Nanobody substitutions against a bacterial zinc-binding protein

Target sequence: MSEKKSCCCSAAPKLLFACSGGADVGALADQVARKLTADGVAKMFCLAGIGGRVSGILKTTEAASKIVAIDGCPLNCARKSLEEAGFTDFGHVQLADLGFKKGESPVTEERVMTAAMAVAPHFANLS

Starting nanobody: EVQLAESGGGLVEPGGSLRLSCAASGRTSSIDSYGWGRQAPGKQRELVATINDGGYTMYVDSVKGRFTISRDNAKNTVYLQMNSLKPEDTAVYYCNAIILRPSGTLAASWGQGTQVTVSS

Modelled complex:
């Protein structure tokens, strides 16, 4: 048990979970998480693994230093998935709060960057 | 409306330092957070650093320990101190503000950009 806790020997990950739903705002949530991963802000993790209770995904998520869920629409599938798996201490961004409406928010570079800049502060440290 | 104006870019040798400034004007009380992004030739714009209204900062991995974001509320100005500059830091640097609109939604405002070139 204790010998397998390699997170104590390395920096605990900062994780993103995106709803990645079928609508344009779900695709936007997905692309924002991928953008923040590519830019080195956090690491996009597998929400389906949370929903499926995949033990490796759960264990890594338990060890995370910061968790943020990004939902494209008001159904809040990412937030609810994390809550159902027992996670309660995470940041949440709903793209509707950023002015992105389902059916009116096709993925563009500008929209991805705008949303990414709004999500990034959830990974901020006081310094 | 919020307007952002960057300054402080220029040519510097590897290992050198620059301090970028971004002056905000207009409805500055509507600003939720500030940030810096950059765009190198042939690449998409990437995040560099952010600072929220509580003073919490975020840095992308490639600049941690070398760059420092700060704000001066009296001057409505945000700074990016860039130390130990490398050729790969060459880009146009853009100041950004996340703005809370009267409708309750957020929007972004970007400056025009300032060129930073790191070369021997």

The starting design lay against the target's helices, using its framework alongside CDR2 and CDR3. Framework Leu47 packed against target Leu36, Met113, Ala116 and Met117, and binder Asn96, Ile98 and Trp110 also met Met117. CDR2 followed the target's C-terminal tail, while CDR3 reached target Leu98 and Gly99. Numbering is sequential along each chain, not an antibody scheme.

All structures and binding effects here are computed predictions, not experimental findings. Each mutant was built on the incumbent, the best design up to that point, and compared with it.

1. The G35R, Y56M, N96G mutant was predicted to bind far worse. No reliable pose emerged. Binder Tyr56 had rested on target Ala124, Asn125 and Leu126, and Asn96 on target Met117. Arginine at CDR1 position 35 may have crowded Met117, but no substitution was isolated.

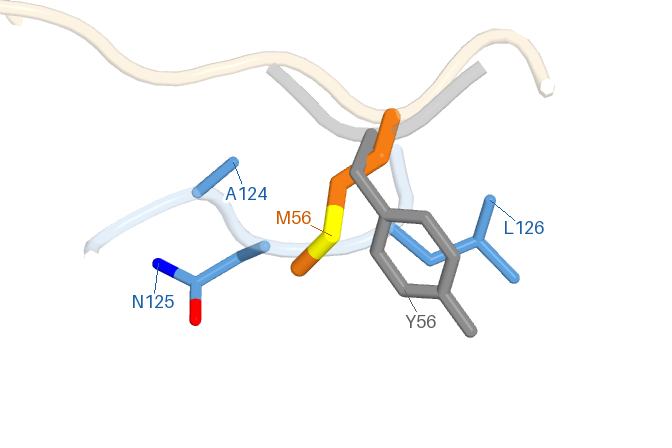
Y56M laid onto the earlier pose beside target Ala124, Asn125 and Leu126, with the old side chain gray, the new orange and target residues blue. These views use one predicted model apiece and draw its polar contacts as dashes; the text follows the consensus of the predictions, so the two can differ.

2. With G55T, Y56W and L106F in place, modelled binding was far worse. Again the pose was uncertain. Binder Gly55 had grazed the target's tail, and Leu106 had packed against target Leu98. All three side chains grew, so crowding was a possible cause.

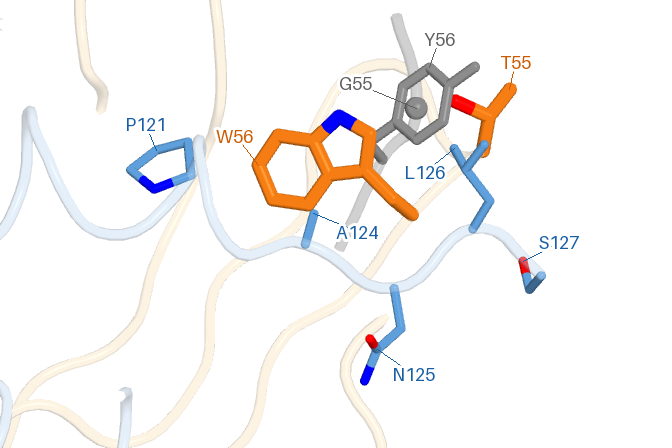
Y56W and G55T near target Pro121 and the tail from Ala124 to Ser127.

3. Set against the incumbent, Y56Q, L106E and A108S gave a stronger predicted binder. In CDR3, Glu106 left target Leu98, packed against target Phe100 and formed a salt bridge with target Arg111. Binder Ala107 gained a backbone hydrogen bond to Leu98. Gln56 kept only target Ala124, and Ser108 stayed on target Thr114. The charge pair plausibly helped, and all three substitutions were carried forward.

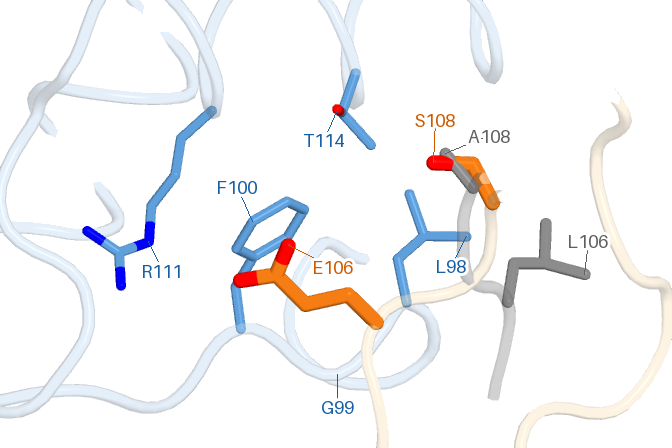
L106E and A108S near target Leu98, Phe100, Arg111 and Thr114, with the old binder laid onto the new pose.

4. The S33I, T50D, N96L, S108T mutant was expected to bind far worse. Binder Ile33 gained packing on target Ala118 and Pro121, while Leu96 and Thr108 kept their predecessors' partners. However, Asp50 pressed a charge against nonpolar target Met117 and Pro121, which Thr50 had only brushed, and binder Glu106 lost its salt bridge. Either could have been costly.

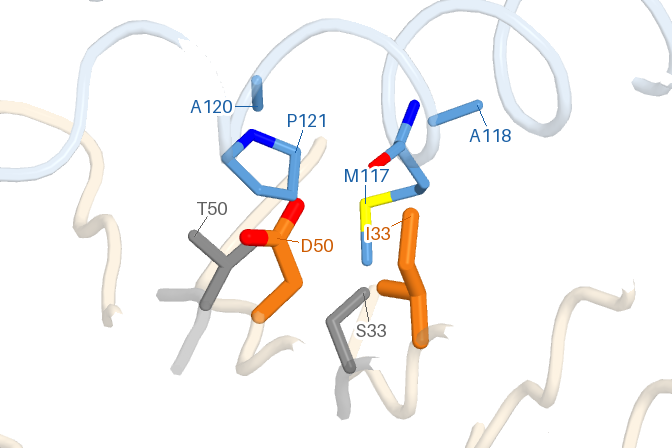
T50D and S33I beside target Met117, Ala118, Ala120 and Pro121.

5. With N52D, M58N, T105S and A107T in place, predicted binding fell sharply. No dependable pose was found. Binder Met58 had packed on target Val41 and Ala107 on target Leu98, while the other two positions had made only glancing contact. Polar replacements may have suited those greasy partners poorly.

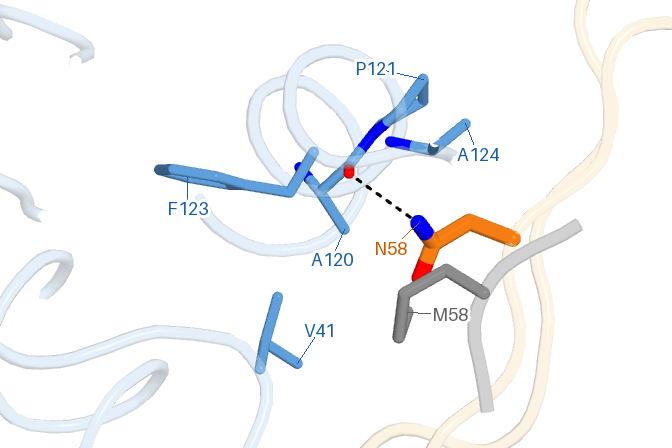
M58N near target Val41, Ala120, Phe123 and Ala124.

6. Compared with the incumbent, D32A was a stronger predicted binder. Neither aspartate nor alanine at this CDR1 position touched the target steadily, so the contacts did not explain the gain. The substitution was kept.

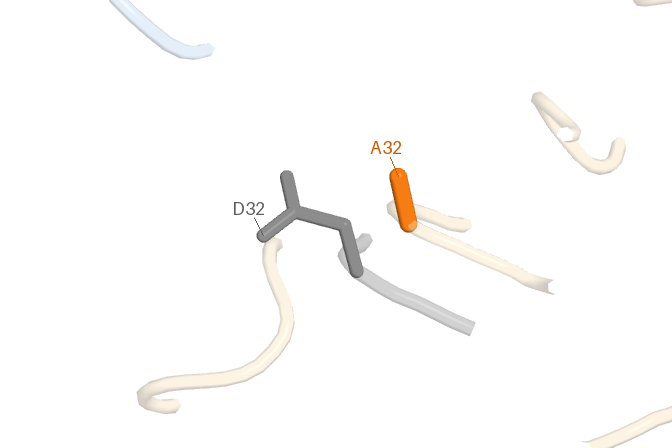
D32A, with no target residue close enough to be drawn.

7. The T50I, G55L, N96K, G104D mutant bound far worse in the prediction. Binder Lys96 added a salt bridge to target Glu110, and Ile50 moved from target Pro121 to Met117. Leu55 made no steady contact, and Asp104 lost glycine's backbone hydrogen bond to target Lys101. Framework Leu47 also came off target Lys35, Leu36 and Ala116, suggesting that the new charge pair could not offset poorer seating.

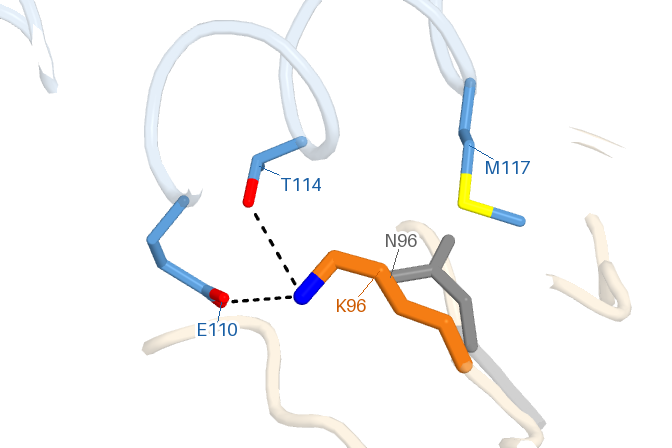
N96K beside target Glu110, Thr114 and Met117.

8. With G35N, A107L and S108N in place, computed binding was much poorer. Binder Asn35 gained a hydrogen bond to the backbone of target Met117, but Leu107 lost alanine's hold on target Leu98, and Asn108 lost serine's hydrogen bond to target Thr114. Binder Leu47 slipped from target Lys35, Leu36 and Asp39. The larger side chains may have displaced the nanobody.

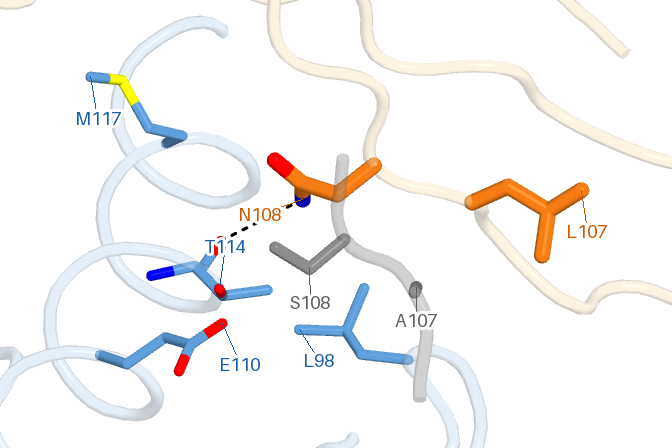
S108N and A107L near target Leu98, Glu110, Thr114 and Met117.

9. Against the incumbent, Q56Y, M58D, T105R and E106L made a far weaker predicted binder. Binder Asp58 traded packing on target Val41, Ala120 and Phe123 for a salt bridge with target Lys14. Leu106 abandoned target Arg111 for Asp97 and Leu98. Tyr56 packed on the target's tail and Arg105 reached target Ala96 and Asp97, but binder Leu47 again lost packing. The new contacts apparently did not repay those surrendered.

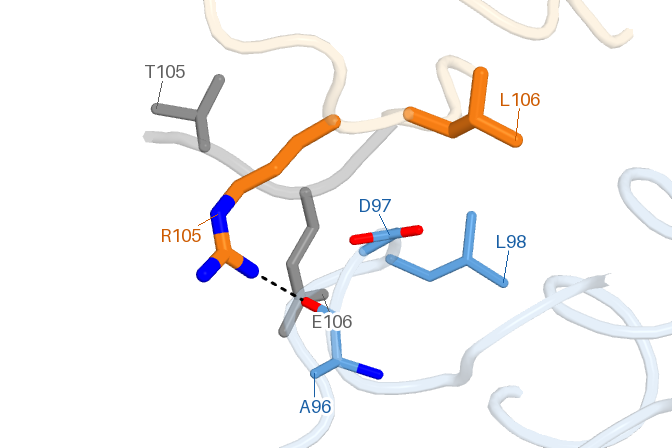
E106L and T105R near target Ala96, Asp97 and Leu98, with the old binder laid onto the new pose.

10. The S33G, N52D, P102R, S103D mutant was predicted to bind better. In CDR3, Arg102 formed a salt bridge with target Asp97, where proline had made no steady contact. Binder Arg101 gained backbone hydrogen bonds to target Asp97 and Gly99, while Ala107 released target Leu98. Gly33, Asp52 and Asp103 made little or no contact. Removing proline may have let the loop settle against the target, though this was not isolated. All four were carried forward.

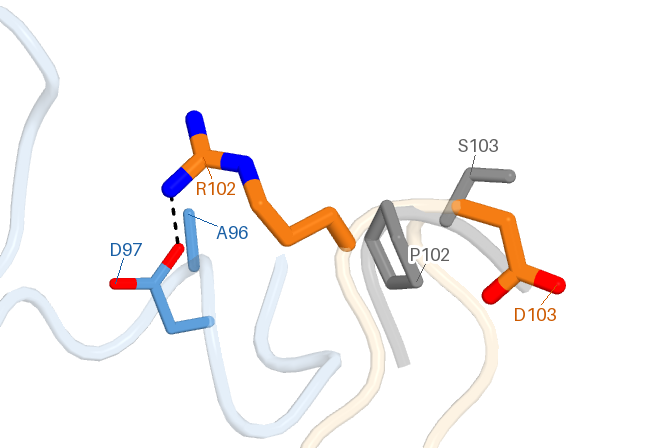
P102R and S103D near target Ala96 and Asp97.

11. With D52Q, I99G, G104N and E106D in place, modelled binding dropped steeply. Binder Gln52 and Asn104 packed on target Pro121 and Gly99 respectively, while binder position 99 lost its faint contacts. Asp106 kept the charge but lost target Phe100 and Arg111, perhaps being too short to reach. Binder Thr57 also lost its backbone bond to target Asn125.

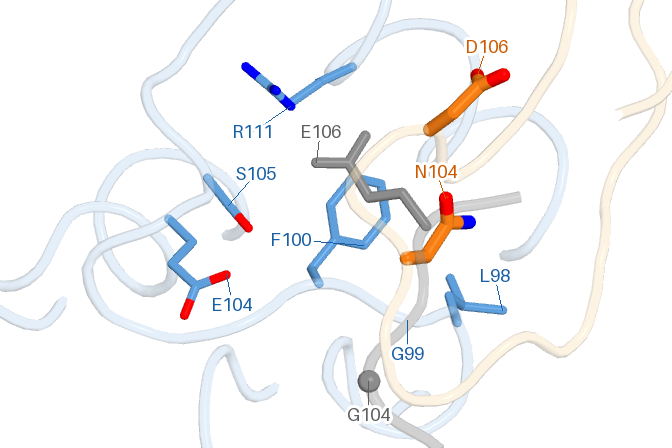
E106D and G104N near target Gly99, Phe100 and Arg111.

12. Relative to the incumbent, E106F was a far weaker predicted binder. Like leucine before it, binder Phe106 turned to target Asp97 and Leu98, giving up Phe100 and Arg111. Binder Arg101 lost its backbone bonds and Arg102 its salt bridge. This single substitution suggested that glutamate helped position the whole loop.

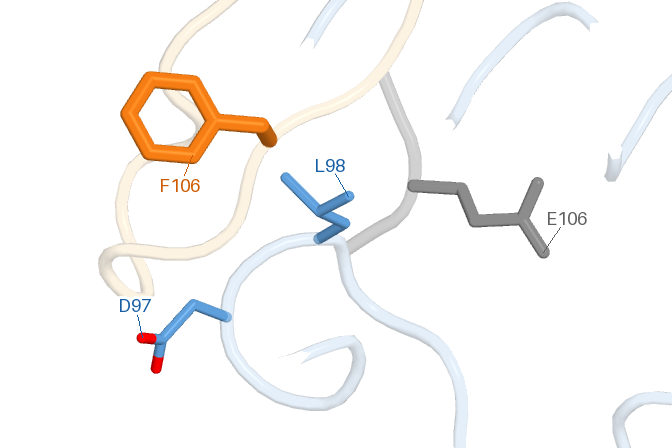
E106F beside target Asp97 and Leu98, with the old binder laid onto the new pose.

13. The I99T, R102K, S108G mutant was expected to bind worse. Binder Lys102, though still positive, lost target Asp97, and Arg101 lost its backbone bonds as Ala107 regained its bond to target Leu98. Positions 99 and 108 had little contact before or after. Arginine's longer reach and broader hydrogen-bonding group may have mattered.

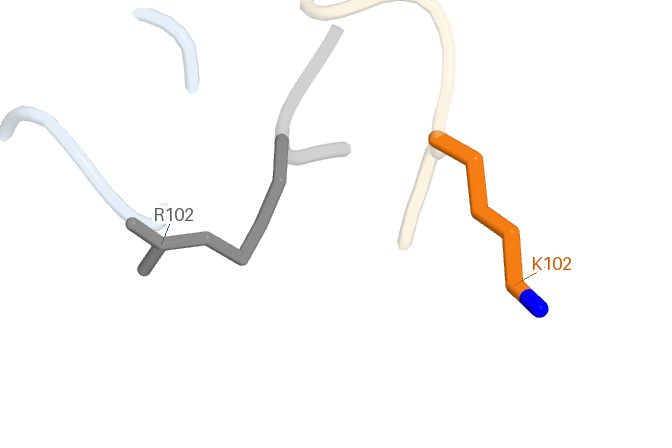
R102K, with the old binder laid onto the new pose and no target residue close enough to be drawn.

14. With M58W, Y59W and A107L in place, predicted binding weakened. Binder Trp58 kept target Val41 and Ala120 but lost Phe123 and Ala124. Trp59 and Leu107 lost their predecessors' light contacts, and binder Leu47 left target Leu36 and Asp39. Flexible methionine probably fitted this patch better than a rigid ring.

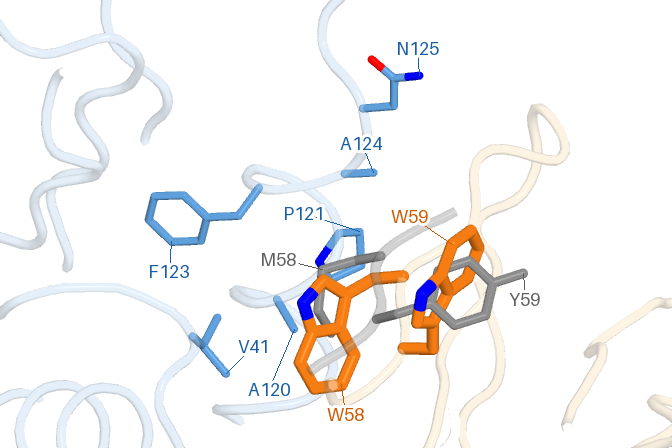
M58W and Y59W near target Val41, Ala120, Phe123, Ala124 and Asn125.

15. Set beside the incumbent, T50S was a weaker predicted binder. Without threonine's methyl group, binder Ser50 only skimmed target Pro121. Binder Thr57 lost its backbone bond to target Asn125, and Met58 lost target Phe123. That small contact seemed to steady CDR2.

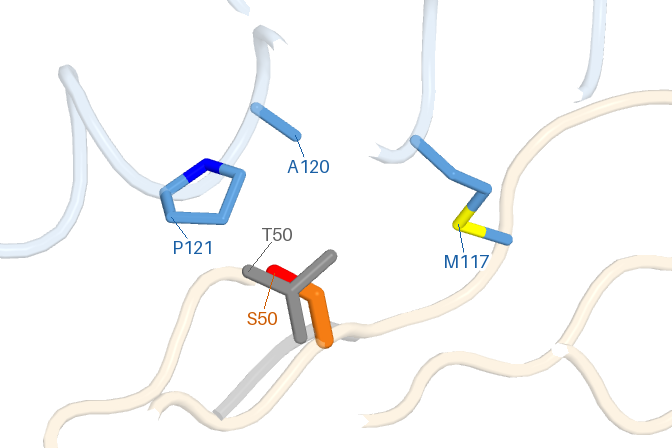
T50S beside target Met117, Ala120 and Pro121.

The best design overall was mutant 10, carrying D32A, S33G, N52D, Y56Q, P102R, S103D, L106E and A108S. It was predicted to bind far better than the start, with a confidently modelled interface.

Final nanobody: EVQLAESGGGLVEPGGSLRLSCAASGRTSSIAGYGWGRQAPGKQRELVATIDDGGQTMYVDSVKGRFTISRDNAKNTVYLQMNSLKPEDTAVYYCNAIILRRDGTEASSWGQGTQVTVSS

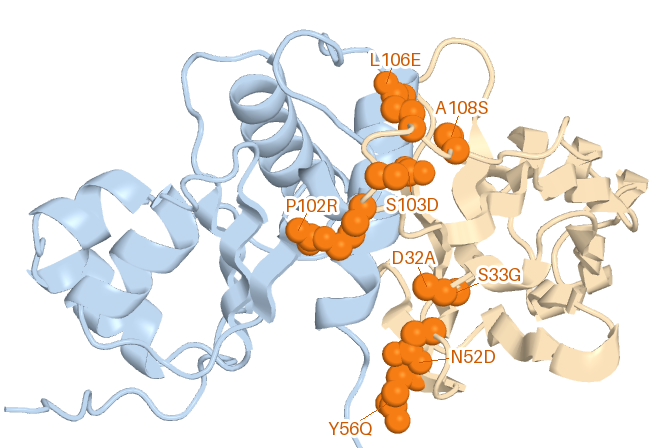
The final complex, with the target pale blue, the binder pale orange and side chains differing from the start as orange spheres.

The predictions favored a nonpolar core with charge pairs at its edge. Binder Leu47, Asn96, Ile98 and Trp110 covered target Met117, with Leu47 also spanning target Leu36, Met113 and Ala116. In CDR2, they favored small, branched Thr50 against target Pro121, flexible Met58 on target Val41, Ala120 and Phe123, and the backbone bond from Thr57 to target Asn125. In CDR3, they favored long charged side chains, Glu106 for target Arg111 and Arg102 for target Asp97, with the Arg101 backbone paired to the target. Single substitutions supported Glu106, Thr50 and the noncontacting Ala32; the other preferences were less certain.

The predictions disfavored returning to a nonpolar residue at binder position 106 and, on evidence from combined substitutions, shortening either charged side chain, enlarging Gly35 or Ala107, and replacing Met58 or Asn96. New salt bridges were best avoided when they came at the cost of Leu47's packing.